# Nanobody design against FlgB

Target, flagellar basal body rod protein FlgB from Deltaproteobacteria: MKTDFTVSVLAKAMNLRLQKHSAIASNLANADTPGFRPRSVSFEESLQQAVERRDTRQLGGLQARIEITDDGVPRLDGNSVSVDKQMAEMTENSTVYSATAEFLRRKLGMIKRVIE

Starting nanobody, numbered sequentially along the chain: EVQLVESGGGLVQPGGSLRLSCAASGFTISTYSMAWFRQAPGKEREGVSGIYTRAGRKYYADSVKGRFTISSDNAKNTVYLQMNSLRPEDTAVYYCARGSFFLPLFRQPGFYEYWGKGTLVTVSS

Computed backbone of the complex, before any changes:
Amino acid sequence: MKTDFTVSVLAKAMNLRLQKHSAIASNLANADTPGFRPRSVSFEESLQQAVERRDTRQLGGLQARIEITDDGVPRLDGNSVSVDKQMAEMTENSTVYSATAEFLRRKLGMIKRVIE
Amino acid sequence: EVQLVESGGGLVQPGGSLRLSCAASGFTISTYSMAWFRQAPGKEREGVSGIYTRAGRKYYADSVKGRFTISSDNAKNTVYLQMNSLRPEDTAVYYCARGSFFLPLFRQPGFYEYWGKGTLVTVSS
Repeated sequence: MKTDFTVSVLAKAMNLRLQKHSAIASNLANADTPGFRPRSVSFEESLQQAVERRDTRQLGGLQARIEITDDGVPRLDGNSVSVDKQMAEMTENSTVYSATAEFLRRKLGMIKRVIE
Repeated sequence: EVQLVESGGGLVQPGGSLRLSCAASGFTISTYSMAWFRQAPGKEREGVSGIYTRAGRKYYADSVKGRFTISSDNAKNTVYLQMNSLRPEDTAVYYCARGSFFLPLFRQPGFYEYWGKGTLVTVSS
């Protein structure tokens, strides 16, 4: 029971991190697009609420919140994407994804060892 | 090898203060969520406070908000819990735990993979 809920939360967190990766990649692809403002992906508060309520239906349907936010001072063409900031966020997001995947793998491996 | 070593527990009078330390080795605390849990005799282990140092995010259980402060020193790879205005109901074994980079999991111990052995805090006259 607890392992199944924990596994579901970790899997959802990985899915949300993939969505964040896609947004960062889109921001980078538009680093030279006049007037473009980067999109920011957030989900941590919503995920925390679903976990605290132990609501598996809310967890399954949870979606990231996407907002337009500037990285800094807009350039003359109105573009506010910072390539350095987006690359740093991409690296951080990938690191968290990998750590979460490893945690999930260990949880699943622990279940296998108990059964065997 | 991941290790977490708590220290700073002891006997203190009501209204007193203690500072707990959690020295971490085998990993860098800035890339993981870290939390303090406590367990009083005959009760379930409960989350007290958590910190995600990279984002500067902190959380506190309602019962300790305003009295306890979590902090970290990344250079020393150590997490601290400053406990002020202590009450007898704060008496418990306090545990340091390492979870994932994802902060909202601090209240449910099943999301923390590594644990220290704990340090006893007794608040009594």

All structures and binding effects here are computed, not measured.

## 1. Phe106Trp/Phe111Leu

Predicted affinity decreases with Phe106Trp/Phe111Leu, both in the binder's CDR3. One aromatic side chain grows and the other becomes aliphatic, but the model cannot place either this mutant or the starting nanobody reliably, so contacts offer no explanation. The starting design remains the parent sequence.

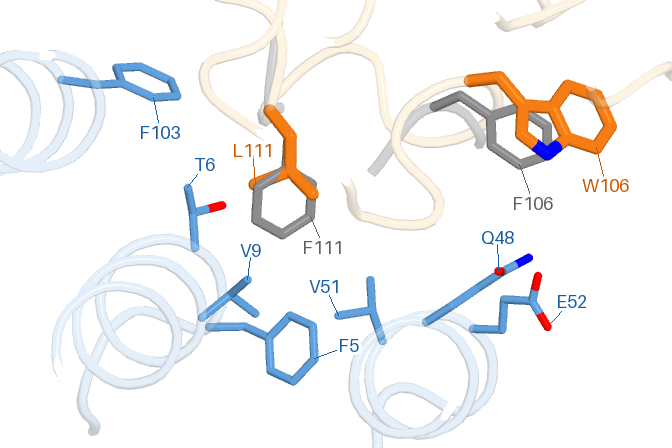
Phe106Trp/Phe111Leu near target Phe5, Val9 and Val51, with old side chains gray, new ones orange and target residues blue. Only one of the repeated predictions is pictured each time, with dashes for its possible hydrogen bonds; a bond that most other predictions lack is treated as absent in the text.

## 2. Gly110Glu

Gly110Glu, in CDR3, makes the nanobody more likely to bind, by the model. A well-defined pose emerges, with the new carboxylate forming a salt bridge to Arg54 in a target loop. Glycine has no side chain to offer, so this charge pair plausibly helps locate CDR3. The mutant becomes the parent sequence.

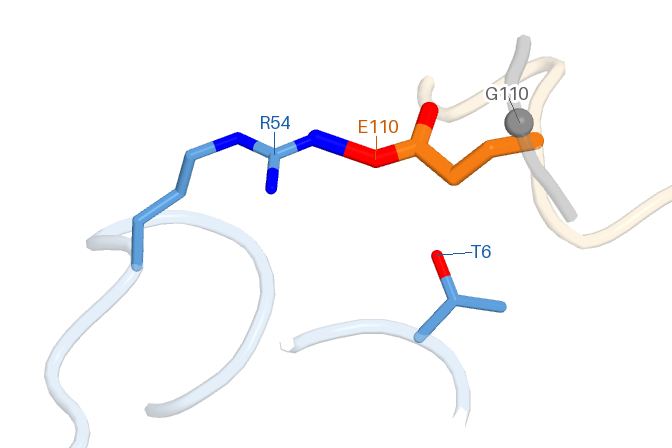
Gly110Glu with target Thr6 and Arg54.

## 3. Ser100Pro/Phe102Pro/Glu113Asp

With Ser100Pro/Phe102Pro/Glu113Asp in CDR3, predicted affinity increases sharply. Ser100 only grazed target Thr100, whereas Pro100 rests against Ala99, Thr100 and Phe103 on a target helix. Pro102 keeps the phenylalanine's contact with target Val96 but gives up Arg17 and Glu44. Asp113 stays against target Phe103, trading a salt bridge with target Arg106 for a backbone hydrogen bond.

Binder Tyr32, Leu103 and Tyr114 also gain packing, while binder Arg54 loses its salt bridge to target Glu92. The prolines may stiffen the loop in a shape that suits the helix, though no substitution can be credited alone. All three enter the parent sequence.

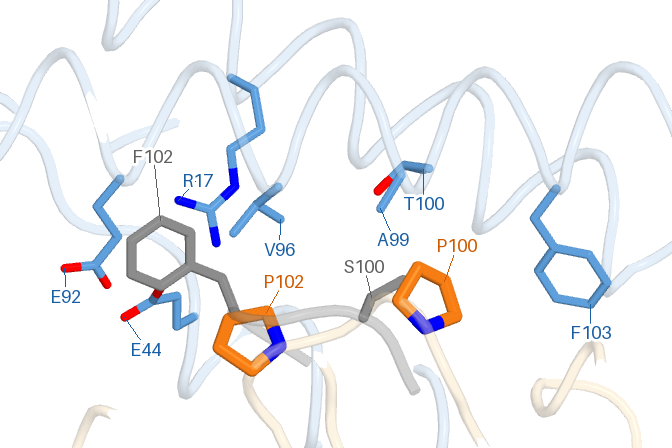
Ser100Pro and Phe102Pro with target Val96, Ala99, Thr100 and Phe103.

## 4. Tyr52Leu/Leu103Asp

Tyr52Leu/Leu103Asp, spanning CDR2 and CDR3, is much less likely to bind, by the model. Leu52 loses the tyrosine's faint contact with target Glu92 and Val96. Leu103 lay against target Glu44 and Gln48, and aspartate instead puts a negative charge beside Glu44. Repulsion is a likely contributor, although it is not isolated here. The parent sequence stays.

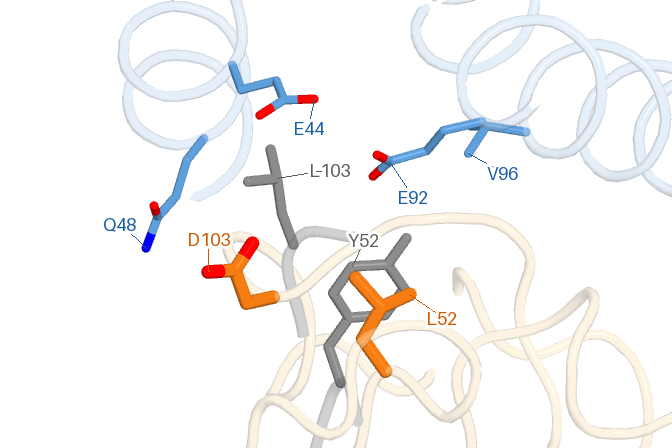
Tyr52Leu/Leu103Asp with target Glu44, Gln48, Glu92 and Val96.

## 5. Asp113Ile

Asp113Ile, in CDR3, brings a large decrease in predicted affinity. Isoleucine lies against target Phe103 and Arg106, but the backbone hydrogen bond to Arg106 disappears, and binder Pro100 leaves target Thr100. A new hydrogen bond from binder Tyr52 to target Glu92 does not compensate. A small acidic residue seems to suit the arginine's surroundings better than a branched hydrocarbon, and Asp113 is retained.

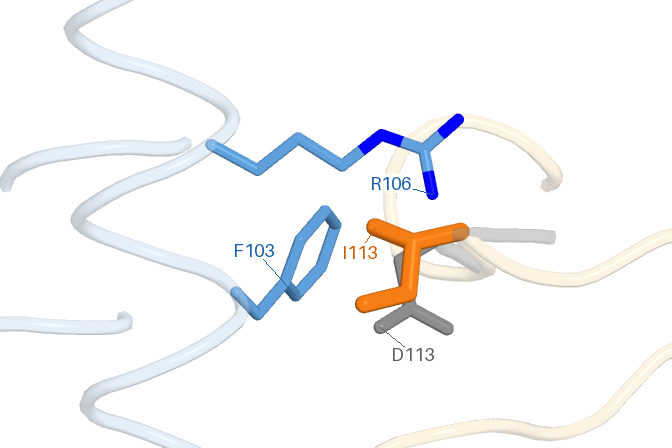
Asp113Ile with target Phe103 and Arg106.

## 6. Arg54His/Phe111Leu/Asp113Leu

Predicted affinity falls steeply for Arg54His/Phe111Leu/Asp113Leu. In CDR2, histidine preserves the arginine's contact with target Glu92. In CDR3, Phe111 covered target Phe5, Thr6, Val9 and Val51, while the smaller leucine reaches only Thr6 and Val9. Leu113, like isoleucine, lacks the hydrogen bond to target Arg106. Either CDR3 change could account for the decrease, and nothing is carried forward.

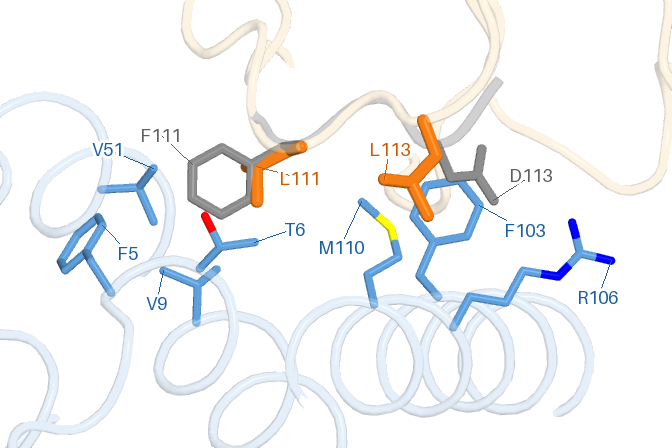
Phe111Leu and Asp113Leu with target Phe5, Val9, Val51, Phe103 and Arg106.

## 7. Pro100Val/Leu105Asp/Phe111Ile

The CDR3 mutant Pro100Val/Leu105Asp/Phe111Ile is less likely to bind, by the model. Its pose shifts, and Val100 exchanges target Ala99 for Leu10. Asp105 abandons the leucine's packing against target Gln48 and Val51 and merely brushes target Arg54. Ile111 retains only target Thr6. Thinner hydrophobic coverage probably outweighs a restored salt bridge between binder Arg54 and target Glu92. The parent sequence is unchanged.

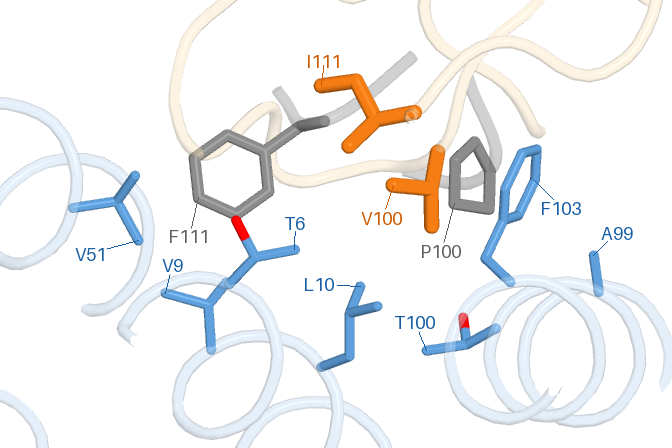
Pro100Val and Phe111Ile with target Thr6, Leu10, Val51, Ala99 and Phe103.

## 8. Arg57Tyr/Leu103His/Asp113Ser

Arg57Tyr/Leu103His/Asp113Ser lowers predicted affinity greatly. The model no longer settles on a pose, so the new contacts cannot be read. Arg57 in CDR2 had no lasting partner, whereas Leu103 met target Glu44 and Gln48, and Asp113 met target Phe103 and Arg106. That makes the CDR3 substitutions the likelier causes. The mutant is set aside.

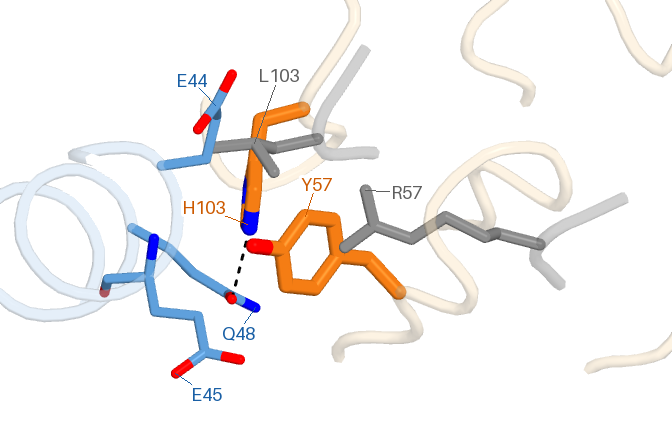
Arg57Tyr and Leu103His near target Glu44, Glu45 and Gln48.

## 9. Tyr112His

Tyr112His, in CDR3, leaves predicted affinity about the same. Either ring only skims target Phe103, suggesting a peripheral position. Elsewhere, binder Arg54 gains salt bridges to target Glu89 and Glu92, while binder Thr31, Pro100 and Pro102 lose some packing. With no clear gain, the parent sequence keeps tyrosine.

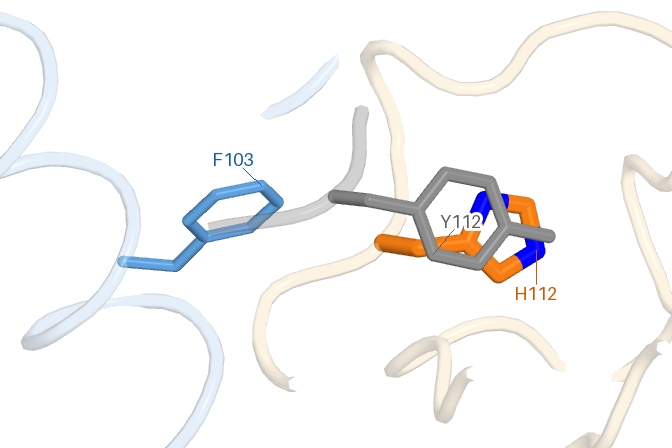
Tyr112His beside target Phe103.

## 10. Phe101Tyr

By the model, Phe101Tyr in CDR3 is far less likely to bind. Phenylalanine nestles among target Val9, Leu10, Ala13 and Thr100, but tyrosine keeps only Ala13 and Thr100. Neighboring binder Pro102 and Leu103 lose contacts too. The only addition is a hydroxyl, which presumably fits poorly on this largely nonpolar surface and displaces the ring. Phe101 stays.

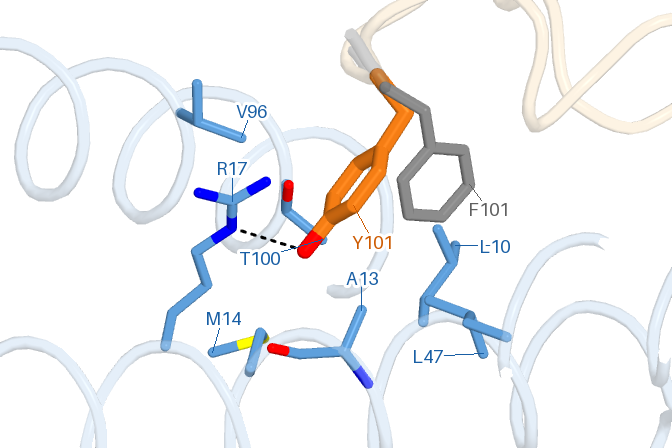
Phe101Tyr with target Leu10, Ala13, Leu47 and Thr100.

## 11. Pro100Ala/Phe111Leu

Predicted affinity decreases when Pro100Ala/Phe111Leu is introduced into CDR3. Alanine holds target Ala99 but not Thr100 or Phe103, and Leu111 again misses target Phe5 and Val51. Both substitutions shrink side chains that covered nonpolar surface, a reasonable explanation for the loss. Binder Arg54 also moves from target Glu92 to Thr95. Neither substitution is kept.

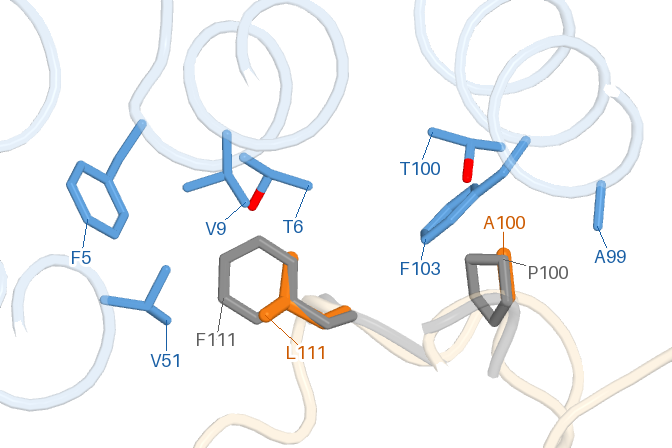
Pro100Ala/Phe111Leu with target Phe5, Val51, Ala99, Thr100 and Phe103.

## 12. Arg98Tyr

Arg98Tyr, at the base of CDR3, causes a large drop in predicted affinity. Arginine makes only glancing contact with target Glu102, and tyrosine has no consistent partner. So small a contact change does not explain the result. Arginine may support the loop's shape or attract Glu102 from a distance, and it remains in the parent sequence.

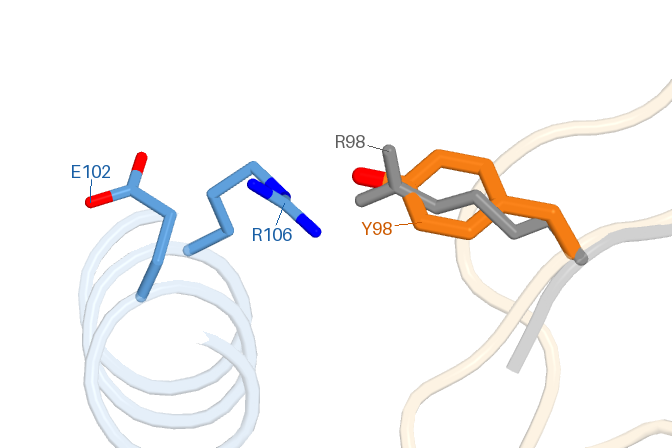
Arg98Tyr near target Glu102 and Arg106.

## 13. Arg98Val/Tyr112Leu

The model rates Arg98Val/Tyr112Leu, both in CDR3, much less likely to bind. Val98 loses the light touch on target Glu102, while Leu112 grazes target Phe103 as tyrosine did. Binder Pro102 moves from target Val96 to Glu44, and binder Leu105 leaves target Val51. Given the previous mutant, removing Arg98 is the stronger suspect. The parent sequence stands.

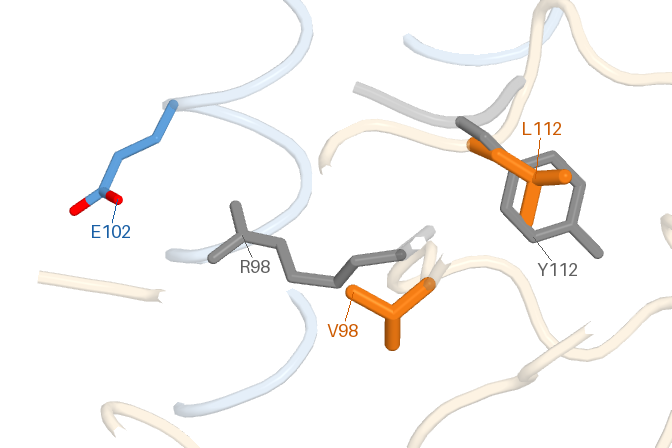
Arg98Val/Tyr112Leu with target Glu102.

## 14. Glu110Thr/Phe111Glu/Asp113Glu

For Glu110Thr/Phe111Glu/Asp113Glu in CDR3, predicted affinity decreases markedly. The pose moves, and Thr110 lacks the glutamate's salt bridge to target Arg54 and hydrogen bond to Thr6. Glu111 finds a hydrogen bond to Thr6 and a salt bridge to target Lys107, but gives up target Phe5, Val9 and Val51. Glu113 pairs with target Arg106. The new charge pairs apparently cannot replace the lost anchoring, and the mutant is dropped.

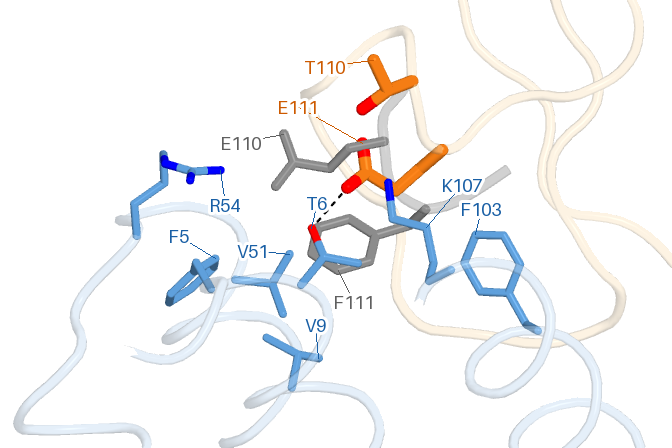
Glu110Thr and Phe111Glu with target Phe5, Thr6, Val51, Arg54 and Lys107.

## 15. Leu105Ser/Asp113Glu

Leu105Ser/Asp113Glu, also in CDR3, is far less likely to bind, by the model. The small, polar serine loses the leucine's hold on target Gln48 and Val51. Glu113 keeps target Phe103 but not the hydrogen bond to Arg106, and binder Pro100 slips off target Ala99 and Thr100. New salt bridges from binder Arg54 and Arg57 do not offset what looks like a loosened CDR3. The parent sequence is retained.

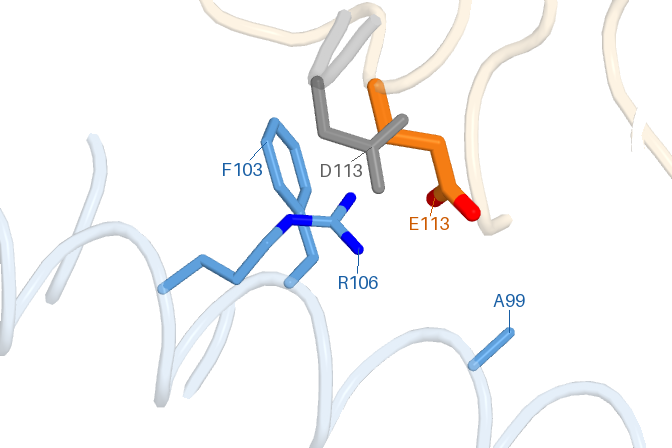
Asp113Glu with target Ala99, Phe103 and Arg106.

## 16. Thr31Arg/Phe101Leu

Predicted affinity is essentially unchanged by Thr31Arg/Phe101Leu. In CDR1, arginine meets target Thr95 as threonine did. In CDR3, Leu101 keeps target Leu10 and Thr100 while releasing Val9 and Ala13. Set against Phe101Tyr, this suggests that nonpolar character matters more here than an aromatic ring, although Arg31 could be masking a cost. Neither substitution is adopted.

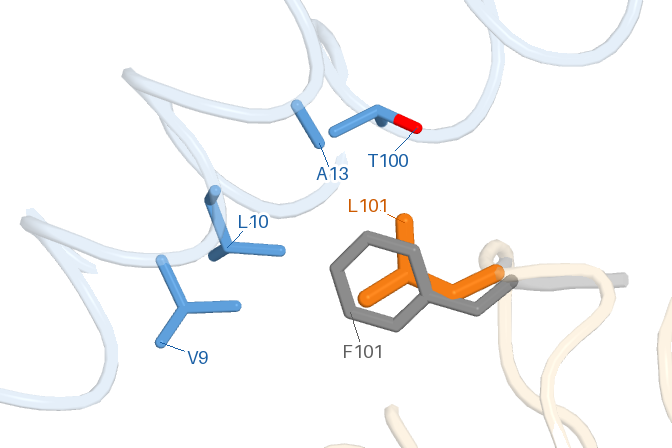
Phe101Leu with target Val9, Leu10, Ala13 and Thr100.

## 17. Leu103Met/Tyr114Ile

Predicted affinity increases with Leu103Met/Tyr114Ile in CDR3. Methionine keeps target Gln48 and exchanges the charged Glu44 for Leu47, plausibly a better partner for its flexible, nonpolar chain. Ile114 retains only a trace of the tyrosine's contact with target Arg106. Binder Pro104 gains a backbone hydrogen bond to Gln48, and binder Gln108 moves from target Val51 to Glu52.

The improvement comes despite binder Arg98 now lying near the like-charged target Arg106. The two substitutions are not tested separately, and both enter the parent sequence.

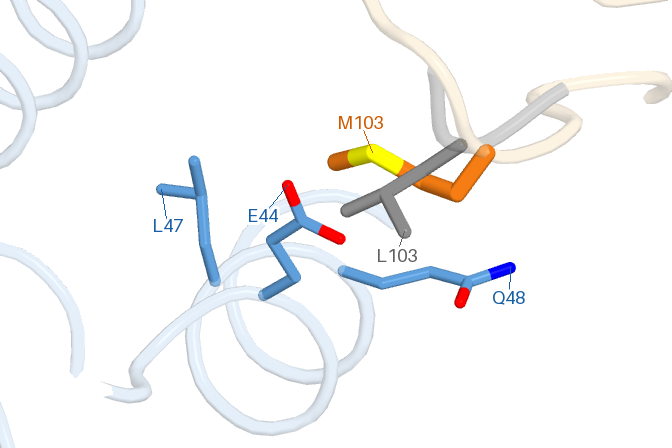
Leu103Met with target Glu44, Leu47 and Gln48.

## What FlgB wants from a binder

The best design carries Ser100Pro/Phe102Pro/Leu103Met/Gly110Glu/Glu113Asp/Tyr114Ile. It has a confidently modelled interface and is predicted to be far more likely to bind than the starting nanobody.

Final sequence: EVQLVESGGGLVQPGGSLRLSCAASGFTISTYSMAWFRQAPGKEREGVSGIYTRAGRKYYADSVKGRFTISSDNAKNTVYLQMNSLRPEDTAVYYCARGPFPMPLFRQPEFYDIWGKGTLVTVSS

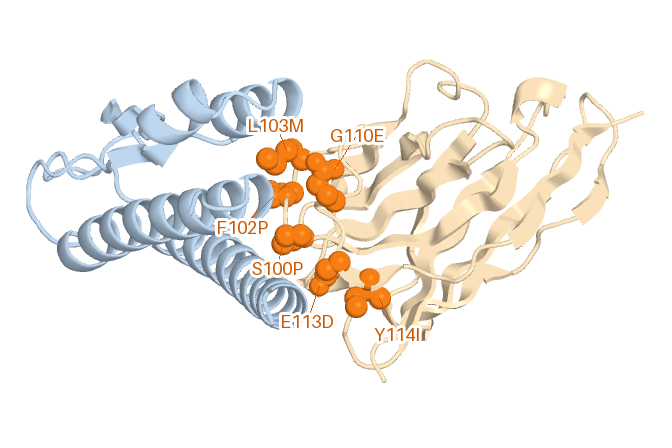
The final complex, with the target pale blue, the binder pale orange and side chains that differ from the start as orange spheres.

The predictions favor a CDR3 that lays nonpolar side chains across the target's helices. Binder Phe101 covers target Val9, Leu10 and Ala13, and leucine may also serve there. Binder Phe111 spans target Phe5, Thr6, Val9 and Val51, and every mutant replacing it fares worse, though always alongside other substitutions. Prolines at binder positions 100 and 102 fit the helix running from target Val96 to Phe103. Binder Met103 and Leu105 cover target Leu47, Gln48 and Val51. CDR1 and CDR2 add contacts around target Glu92, Thr95 and Ala99.

Around this core, the model favors acidic residues facing the target's arginines: Glu110 for Arg54, and the short Asp113 for Arg106, with which it forms a salt bridge in the final design. It also favors keeping binder Arg98, for reasons the contacts leave unclear.

The predictions disfavor a hydroxyl on the ring at binder position 101 and a hydrophobic residue at 113. With less certainty, they argue against an acid beside target Glu44 and against smaller or polar replacements at binder positions 100, 105 and 111. Extra salt bridges elsewhere do not rescue predicted affinity when CDR3 packing is lost.